The target is a DUF3108 domain-containing protein from Pseudaestuariivita atlantica.

Target sequence: MALMTLILLGTGAEAASEKARFDVYLQGQKQGDLRVQGREKGAKYSAELRLKIKGDMPFTVEAKVQGQLVDAAYVPVKYTEKRTDADGKTGVTITYPEADGPPSVARRGEAAPHWLMPEAGTGLADPATVLWQLMQSRLPEAACNLDLRMFDGARILRLRTLEPAPRGPSITCNGNLFREKGFSDEELEVFDIVNFVIEYAPVRGGLMQTSRINLDLPQGRVILVRR

Starting nanobody, numbered sequentially along the chain: QVQLQESGGGLVQAGGSLRLSCAASGRTSSIFAMGWFRQAPGKEREFVAAIFLNIDRINYADSVKGRFTISRDNAKNTVYLQMNSLKPEDTAVYYCAAIVWTGRLTGTFYWGQGTQVTVSS

This is the structural model for those sequences.
């Protein structure tokens, strides 16, 4: 009786919110932080990311998205990204139509000749939606089962996790970030697929929470460690 | 700003060897890769080799694997291309490239002025 009463009282899925903070290490040195926040309420979602990197070449990136949940699928409505570095400020806004059709893209900064026209983003989510799907806490059986394309306003990338592997109480996923479209031949010939490893650790309620992400970037190995 | 200074080009008979050098100067702390491209007359510039400075990774074009070796000085913003078993098809202007970190997955390319390599048959 008490359990059934608690279930009925808990039917208000009013807002589910998750925050994560990671220390960012480059080549073993703490170089910054990453903040991720997601919120899902009813048929709506939002996500925000903030990356700060210090050192000789400091920069910040802020990204956010608002969208709808349609039959458990993430359908973005508006994405914004802003970057500040030593060379100034750049940014992009992707606005998705209410019906099927291409998004619109507004950009601050120079474009490259190999970048795609906005119609290439039709049916594809923005980077914040994709990263939120990678990093959010989920049941163990739902971890490590992603194959998602993203459109960043100019390029298409594919994020893919491979088979999950248990590691003690944790689950580890190998993954790849493929460069698919909107890159020059030089970019593709020099810079391979980015390999990453994401680790999920158990938390209360039977969920798994992102605890660590290792990325093999061409600039060096990056480790994100949850605070 | 990065500046690149190439050296070591020249004329060589088929089957011979050359060693190219490329020294980077300026704002070099953000260079994460250096490499070589080449352009023959009437052709597009093509990738030859790249070495990553902060990870243990070297990439070669299929056409040069086993004949060319890219390397770097221990402390340095200097890379070398050892070219062995040269063929007339290797005749091109060889460009050094430095790839600079901008906080994205891709970087900004800086190019040298090129050095001519000519392989006579």
């Amino acid at each position: 009786m008490a359990l059934m009463t608690l279930i009925l009282l808990g039917t208000g899925a009013e807002a589910a919110s998750e925050k994560a903070r990671f220390d960012v290490y480059l080549q073993g040195q703490k170089q910054g932080d990453l903040r991720v926040q997601g919120r899902e309420k009813g048929a709506k979602y939002s996500a925000e990311l903030r990356l700060k990197i210090k050192g000789d070449m400091p920069f910040t990136v802020e990204a956010k998205v608002q969208g709808q949940l349609v039959d458990a699928a993430y359908v973005p409505v508006k994405y914004t990204e802003k970057r500040t570095d030593a060379d100034g400020k750049t940014g992009v806004t992707i606005t998705y139509p209410e019906a099927d059709g291409p998004p619109s893209v507004a950009r601050r900064g120079e474009a490259a000749p190999h970048w795609l026209m906005p119609e290439a983003g039709t049916g594809l989510a923005d980077p914040a939606t994709v990263l939120w799907q990678l990093m959010q806490s989920r049941l163990p059986e739902a971890a490590c089962n992603l194959d998602l394309r993203m459109f960043d306003g100019a390029r298409i990338l594919r994020l893919r996790t491979l088979e999950p592997a248990p590691r003690g109480p944790s689950i580890t996923c190998n993954g790849n970030l493929f460069r698919e479209k909107g890159f020059s031949d030089e970019e593709l010939e020099v810079f391979d697929i980015v390999n990453f490893v994401i680790e999920y650790a158990p938390v209360r309620g039977g969920l798994m929470q992102t605890s660590r992400i290792n990325l093999d970037l061409p600039q060096g190995r990056v480790i994100l460690v949850r605070r | 700003q990065v500046q690149l200074q190439e050296s070591g080009g020249g004329l060589v008979q088929a089957g011979g060897s050359l060693r190219l050098s490329c020294a980077a100067s300026g704002r070099t702390s953000s260079i994460f890769a250096m490499g070589w491209f080449r352009q023959a007359p009437g052709k597009e510039r093509e990738f030859v080799a790249a070495i990553f400075l902060n990870i243990d990774r070297i990439n070669y074009a299929d056409s040069v694997k086993g004949r060319f070796t890219i390397s770097r000085d221990n402390a340095k913003n200097t890379v070398y291309l050892q070219m062995n078993s040269l063929k007339p098809e290797d005749t091109a202007v060889y460009y050094c490239a430095a790839i600079v970190w901008t906080g994205r997955l891709t970087g900004t390319f800086y190019w040298g002025q090129g050095t001519q390599v000519t392989v006579s048959s």

All structures and binding outcomes here come from computation, and none has been measured.

## Candidate 1: position 107 in CDR3

If glycine 107 to aspartate is tested, it is predicted to come out far ahead of the starting design. The binder's Gly107 has no lasting contact with the target. Aspartate forms a salt bridge with the target's Arg179, rests against the target's Glu187 and makes a backbone hydrogen bond with it. The new charge pairing probably outweighs the cost of sitting near that acidic glutamate.

The pose also shifts, so the gain may not be purely local. The binder's Arg104 leaves the like-charged target Arg83 and pairs with Glu110, while the binder's Leu105 reaches the target's Trp115. This design becomes the current lead.

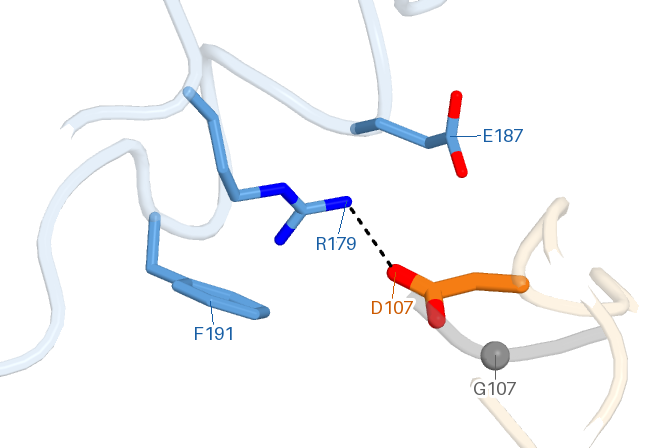
Glycine 107 to aspartate, with the old residue in gray, the new one in orange and the target's Arg179, Glu187 and Phe191 in blue. These views use one predicted model apiece and draw its polar contacts as dashes; only those that persist from model to model count as bonds in the text.

## Candidate 2: position 54 in CDR2

If asparagine 54 to glycine is applied to the current lead, predicted binding stays about flat. Asn54 lies against the target's Gln219 and hydrogen-bonds to its backbone. Glycine gives that up, keeps a backbone hydrogen bond with the target's Gln27 and adds a backbone-to-backbone bond with Pro218. Elsewhere, the binder's Ile55 and Arg57 gain contacts, while its Arg104 loses the salt bridge to the target's Glu110. Gains and losses appear to cancel, and the current lead keeps Asn54.

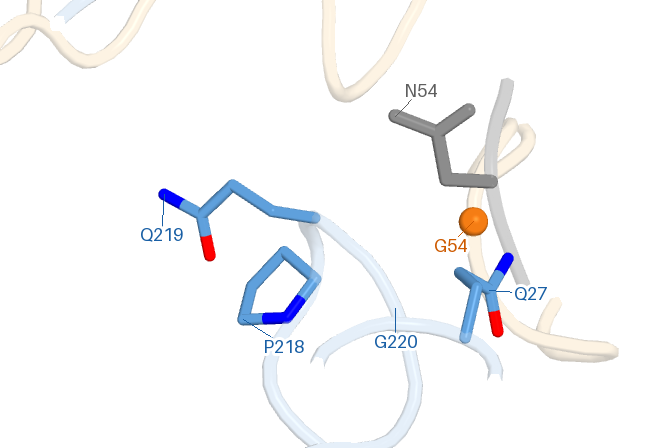
Asparagine 54 to glycine, beside the target's Gln27, Pro218, Gln219 and Gly220.

## Candidate 3: position 103 in CDR3

Under glycine 103 to aspartate, computed affinity for the target goes down. Gly103 makes a backbone hydrogen bond with the target's Arg83. Aspartate loses that bond and presses against the target's Asp85, bringing like charges together. The neighboring binder Arg104 also loses its hold on the target's Glu110. Repulsion and a disturbed loop are both plausible causes: the same substitution that helps at 107 meets different surroundings here. Gly103 stays.

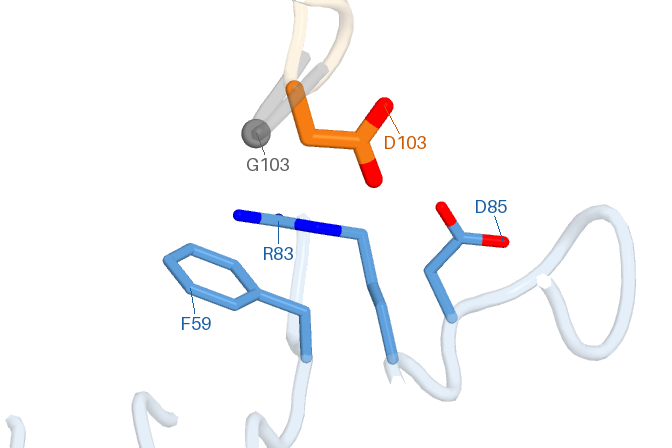
Glycine 103 to aspartate, with the target's Phe59, Arg83 and Asp85.

## Candidate 4: position 107 in CDR3

If aspartate 107 to lysine is tested, it should fall far behind the current lead in predicted binding. The salt bridge to the target's Arg179 and the contacts with Glu187 disappear, and lysine finds no stable partner. The binder's Thr106 and Thr108 pick up contacts, but its Arg104 and Leu105 lose others. Taken with the glycine result, this suggests that position 107 answers mainly to the positive Arg179, despite the nearby glutamate. Asp107 is retained.

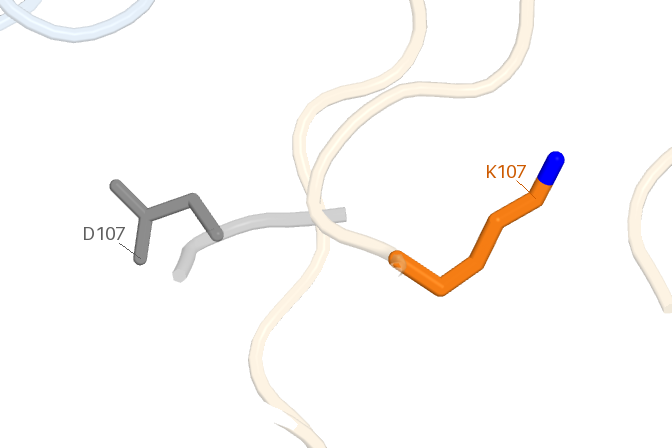
Aspartate 107 to lysine, with the old binder overlaid on the new pose and no target residue near enough to draw.

## Candidate 5: position 52 in CDR2

If phenylalanine 52 to leucine is applied, binding is expected to go up. Phe52 touches a nonpolar patch formed by the target's Val190, Phe191 and Pro218, whereas leucine keeps only Phe191. Around it, however, the binder's Ala50 meets Val190, and its Asn54 and Arg57 gain hydrogen bonds to the target backbone at Pro218 and Ile193.

Some packing by the binder's Phe32, Ile55 and Arg104 is lost. Even so, a smaller hydrophobic side chain may let CDR2 settle more comfortably against the target. Leu52 joins Asp107 in the current lead.

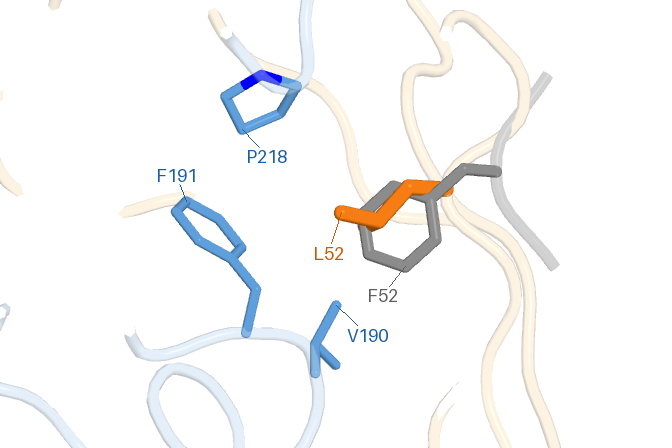
Phenylalanine 52 to leucine, with the target's Val190, Phe191 and Pro218.

## Candidate 6: position 105 in CDR3

Under leucine 105 to valine, modelled affinity drops. Both residues lie against the target's Trp115 and Arg155 and make a backbone hydrogen bond with Arg155, so the contacts do not explain the result. The shorter, beta-branched valine may simply fill the space less well. The current lead keeps Leu105.

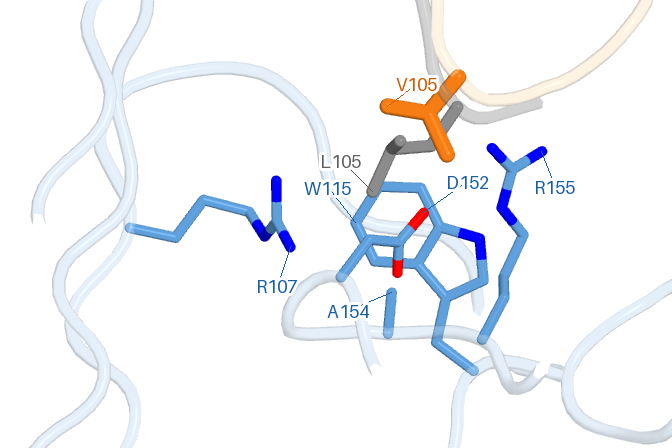
Leucine 105 to valine, among target residues that include Trp115, Ala154 and Arg155.

## Candidate 7: position 54 in CDR2

If asparagine 54 to glycine is tested again, now alongside Leu52, it is predicted to come out ahead of the current lead. As before, glycine gives up the contacts with the target's Gln219, keeps the backbone bond with Gln27 and bonds backbone to backbone with Pro218. This time the binder's Leu52 reaches Pro218, its Phe32 regains Gln219 and its Arg104 settles against Glu110, although its Trp101 leaves Gln219.

An edit that is neutral beside Phe52 thus helps beside Leu52. One reading is that trimming both side chains lets CDR2 fit closely around the target's Pro218 loop. Gly54 is carried forward.

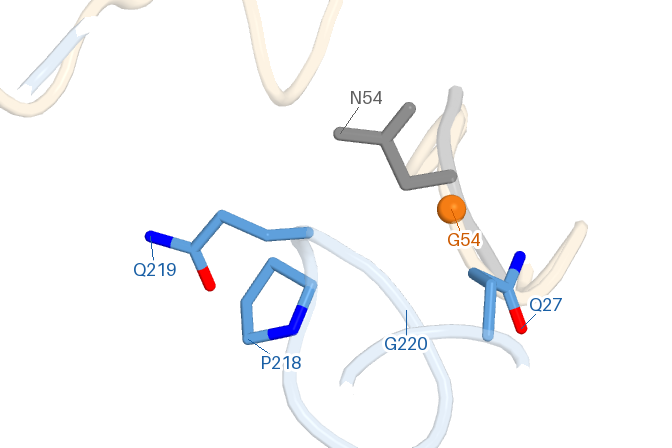
Asparagine 54 to glycine, shown with the target's Gln27 and Pro218 through Gly220.

## Candidate 8: position 57 in CDR2

If arginine 57 to isoleucine is applied, computed binding is essentially unchanged. Arg57 hydrogen-bonds to the backbone of the target's Ile193, while isoleucine makes no persistent contact. That bond apparently contributes little, perhaps because a long, flexible side chain pays a price for being held still. Arg57 remains.

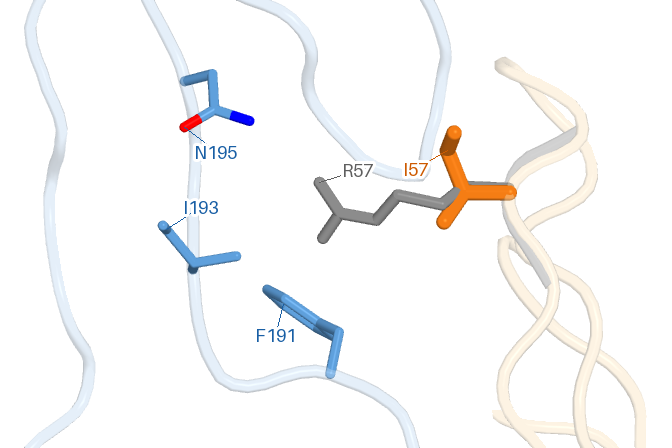
Arginine 57 to isoleucine, near the target's Phe191, Ile193 and Asn195.

## Candidate 9: position 104 in CDR3

Under arginine 104 to lysine, predicted affinity holds steady. In the current lead, Arg104 forms a salt bridge with the target's Asp85 and lies along Asp85, Thr90 and Glu110. Lysine loses that packing but pairs with both Asp85 and Asp87, and the binder's Thr106 loses a backbone hydrogen bond with Glu110. Either positive side chain seems to suit this acidic loop. Arg104 is kept.

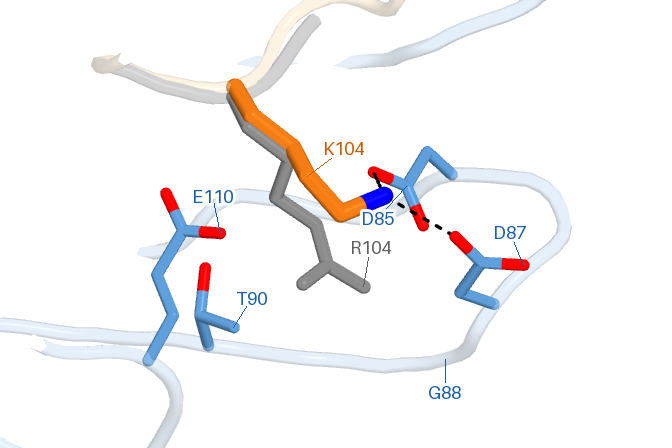
Arginine 104 to lysine, with the target's Asp85, Asp87, Thr90 and Glu110.

## Candidate 10: position 54 in CDR2

If glycine 54 to threonine is tested, it is expected to land far behind the current lead. Threonine touches the target's Gln219 and Gly220, but the backbone hydrogen bonds with Gln27 and Pro218 are gone. The binder's Ser30 also loses the target's Met57.

Asparagine is tolerated here and keeps the Gln27 bond, so merely having a side chain is unlikely to be the problem. Glycine and asparagine both readily adopt backbone angles that beta-branched threonine disfavors, and this turn may need them. Gly54 stays.

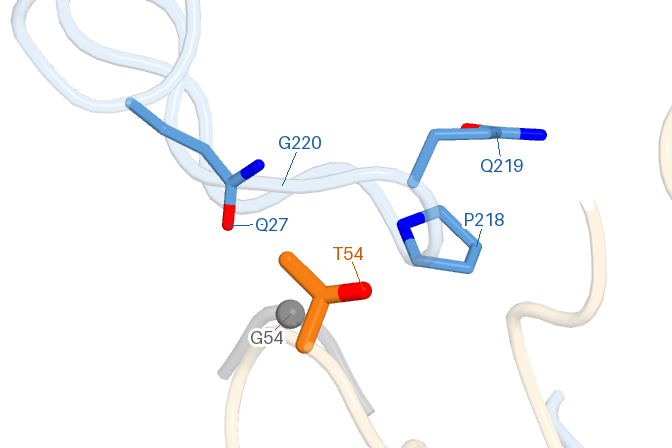
Glycine 54 to threonine, beside the target's Gln27, Pro218, Gln219 and Gly220.

## Candidate 11: position 104 in CDR3

If arginine 104 to tyrosine is applied, modelled binding goes down. Tyrosine gives up the salt bridge with the target's Asp85, hydrogen-bonds to Glu81 and lies against Glu81 and Arg83. The surrounding loop loses backbone hydrogen bonds too: the binder's Gly103 with the target's Arg83, and its Leu105 and Thr106 with Glu110. Since lysine is tolerated, a flexible, positive side chain probably helps hold this stretch in place. The current lead retains Arg104.

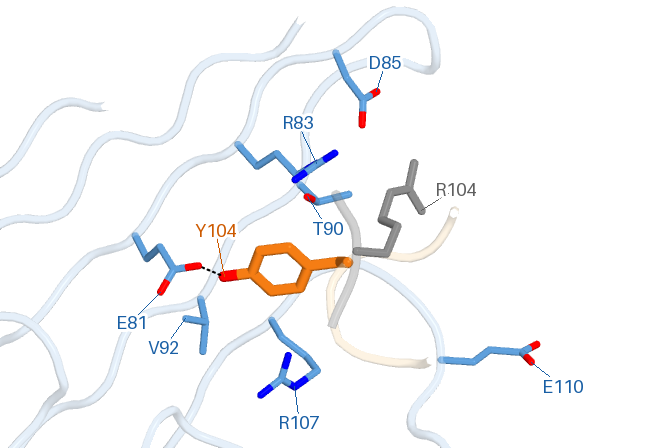
Arginine 104 to tyrosine, with target residues including Glu81, Arg83, Asp85 and Glu110.

## Candidate 12: position 29 in CDR1

Under serine 29 to lysine, expected affinity stays about the same. Serine only grazes the target's Asp56, and lysine does no more. An opposite charge nearby does not guarantee a salt bridge, particularly at the rim of an interface, where lysine can remain in water. Ser29 is kept.

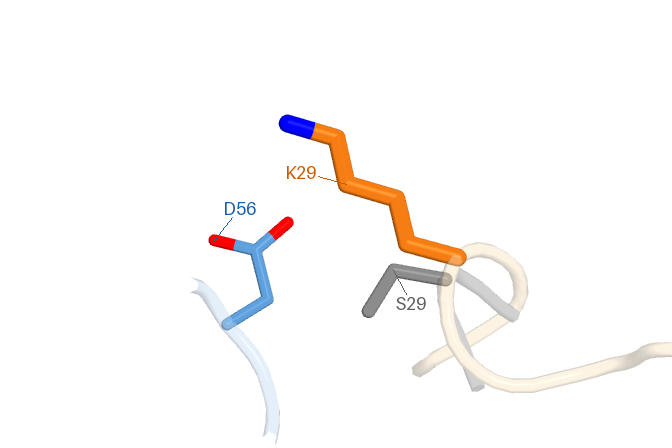
Serine 29 to lysine, near the target's Asp56.

## Candidate 13: position 109 in CDR3

If phenylalanine 109 to tyrosine is tested, it is predicted to trail the current lead. Phe109 rests on a target helix, against Glu186, Glu187 and Val190. Tyrosine hydrogen-bonds to the backbone of both glutamates but keeps its packing only with Glu186. The binder's Asp107 no longer rests against Glu187, and its Thr106 loses the bond with Glu110. Accommodating the hydroxyl probably displaces the ring, at a cost the new bonds do not repay. Phe109 stays.

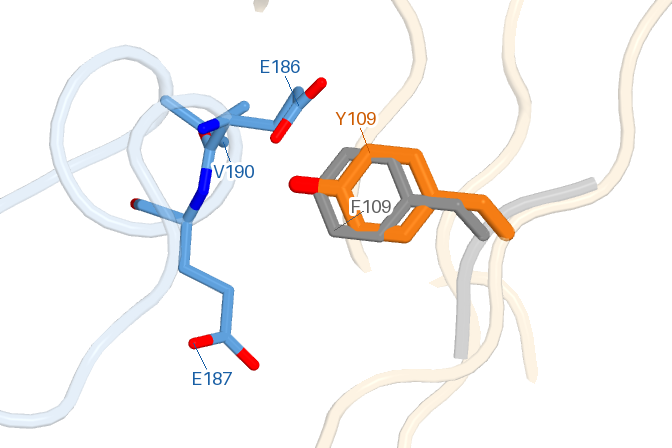
Phenylalanine 109 to tyrosine, with the target's Glu186, Glu187 and Val190.

## Candidate 14: position 57 in CDR2

If arginine 57 to threonine is applied, predicted binding stays about level. Like isoleucine, threonine loses the hydrogen bond to the backbone of the target's Ile193 and puts nothing in its place. Charged, nonpolar and small polar residues all fare alike, suggesting that this position carries little of the interface. The current lead is unchanged.

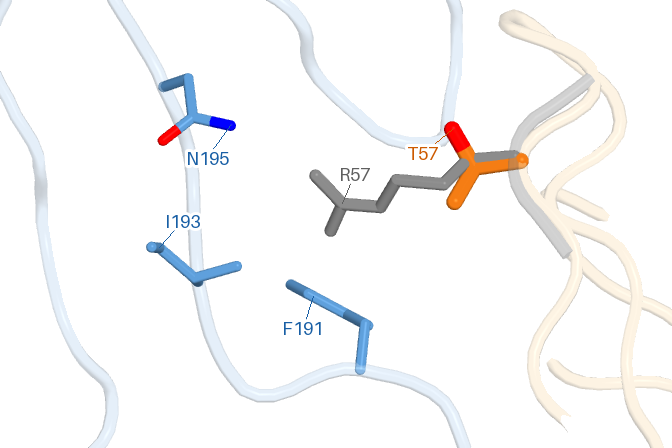
Arginine 57 to threonine, near the target's Phe191, Ile193 and Asn195.

## The overall best design

Candidate 7 is the overall best, combining glycine 107 to aspartate, phenylalanine 52 to leucine and asparagine 54 to glycine. It is predicted to bind far better than the starting nanobody, and its interface is modelled with confidence.

Final sequence: QVQLQESGGGLVQAGGSLRLSCAASGRTSSIFAMGWFRQAPGKEREFVAAILLGIDRINYADSVKGRFTISRDNAKNTVYLQMNSLKPEDTAVYYCAAIVWTGRLTDTFYWGQGTQVTVSS

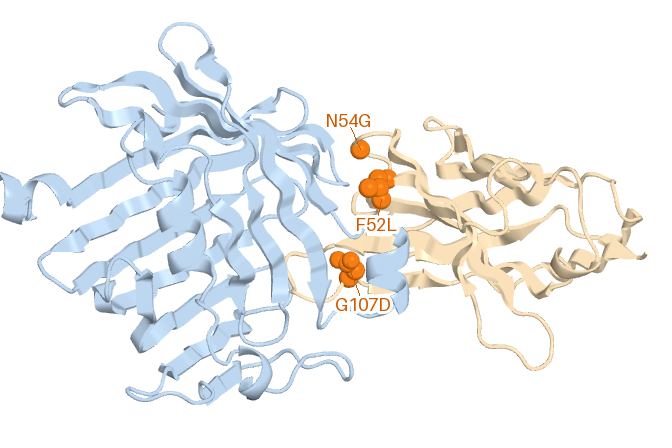
The whole final complex, with the target in pale blue, the binder in pale orange and the side chains that differ from the start as orange spheres.

## What this target wants

In the binder's CDR3, the predictions favor charges matched to their partners: aspartate at 107 for the target's Arg179, and arginine or lysine at 104 for the loop around Asp85. They also favor glycine at 103, leucine at 105 against the target's Trp115 and Arg155, and phenylalanine at 109 on the helix bearing Val190.

In CDR2, they favor leucine at 52 against the target's Phe191 and Pro218, together with glycine at 54, whose backbone bonds with Gln27 and Pro218. Binder positions 29 and 57 appear tolerant of the changes tried.

The predictions argue most strongly against lysine at 107 and threonine at 54, and also against aspartate at 103, valine at 105 and tyrosine at 104 or 109.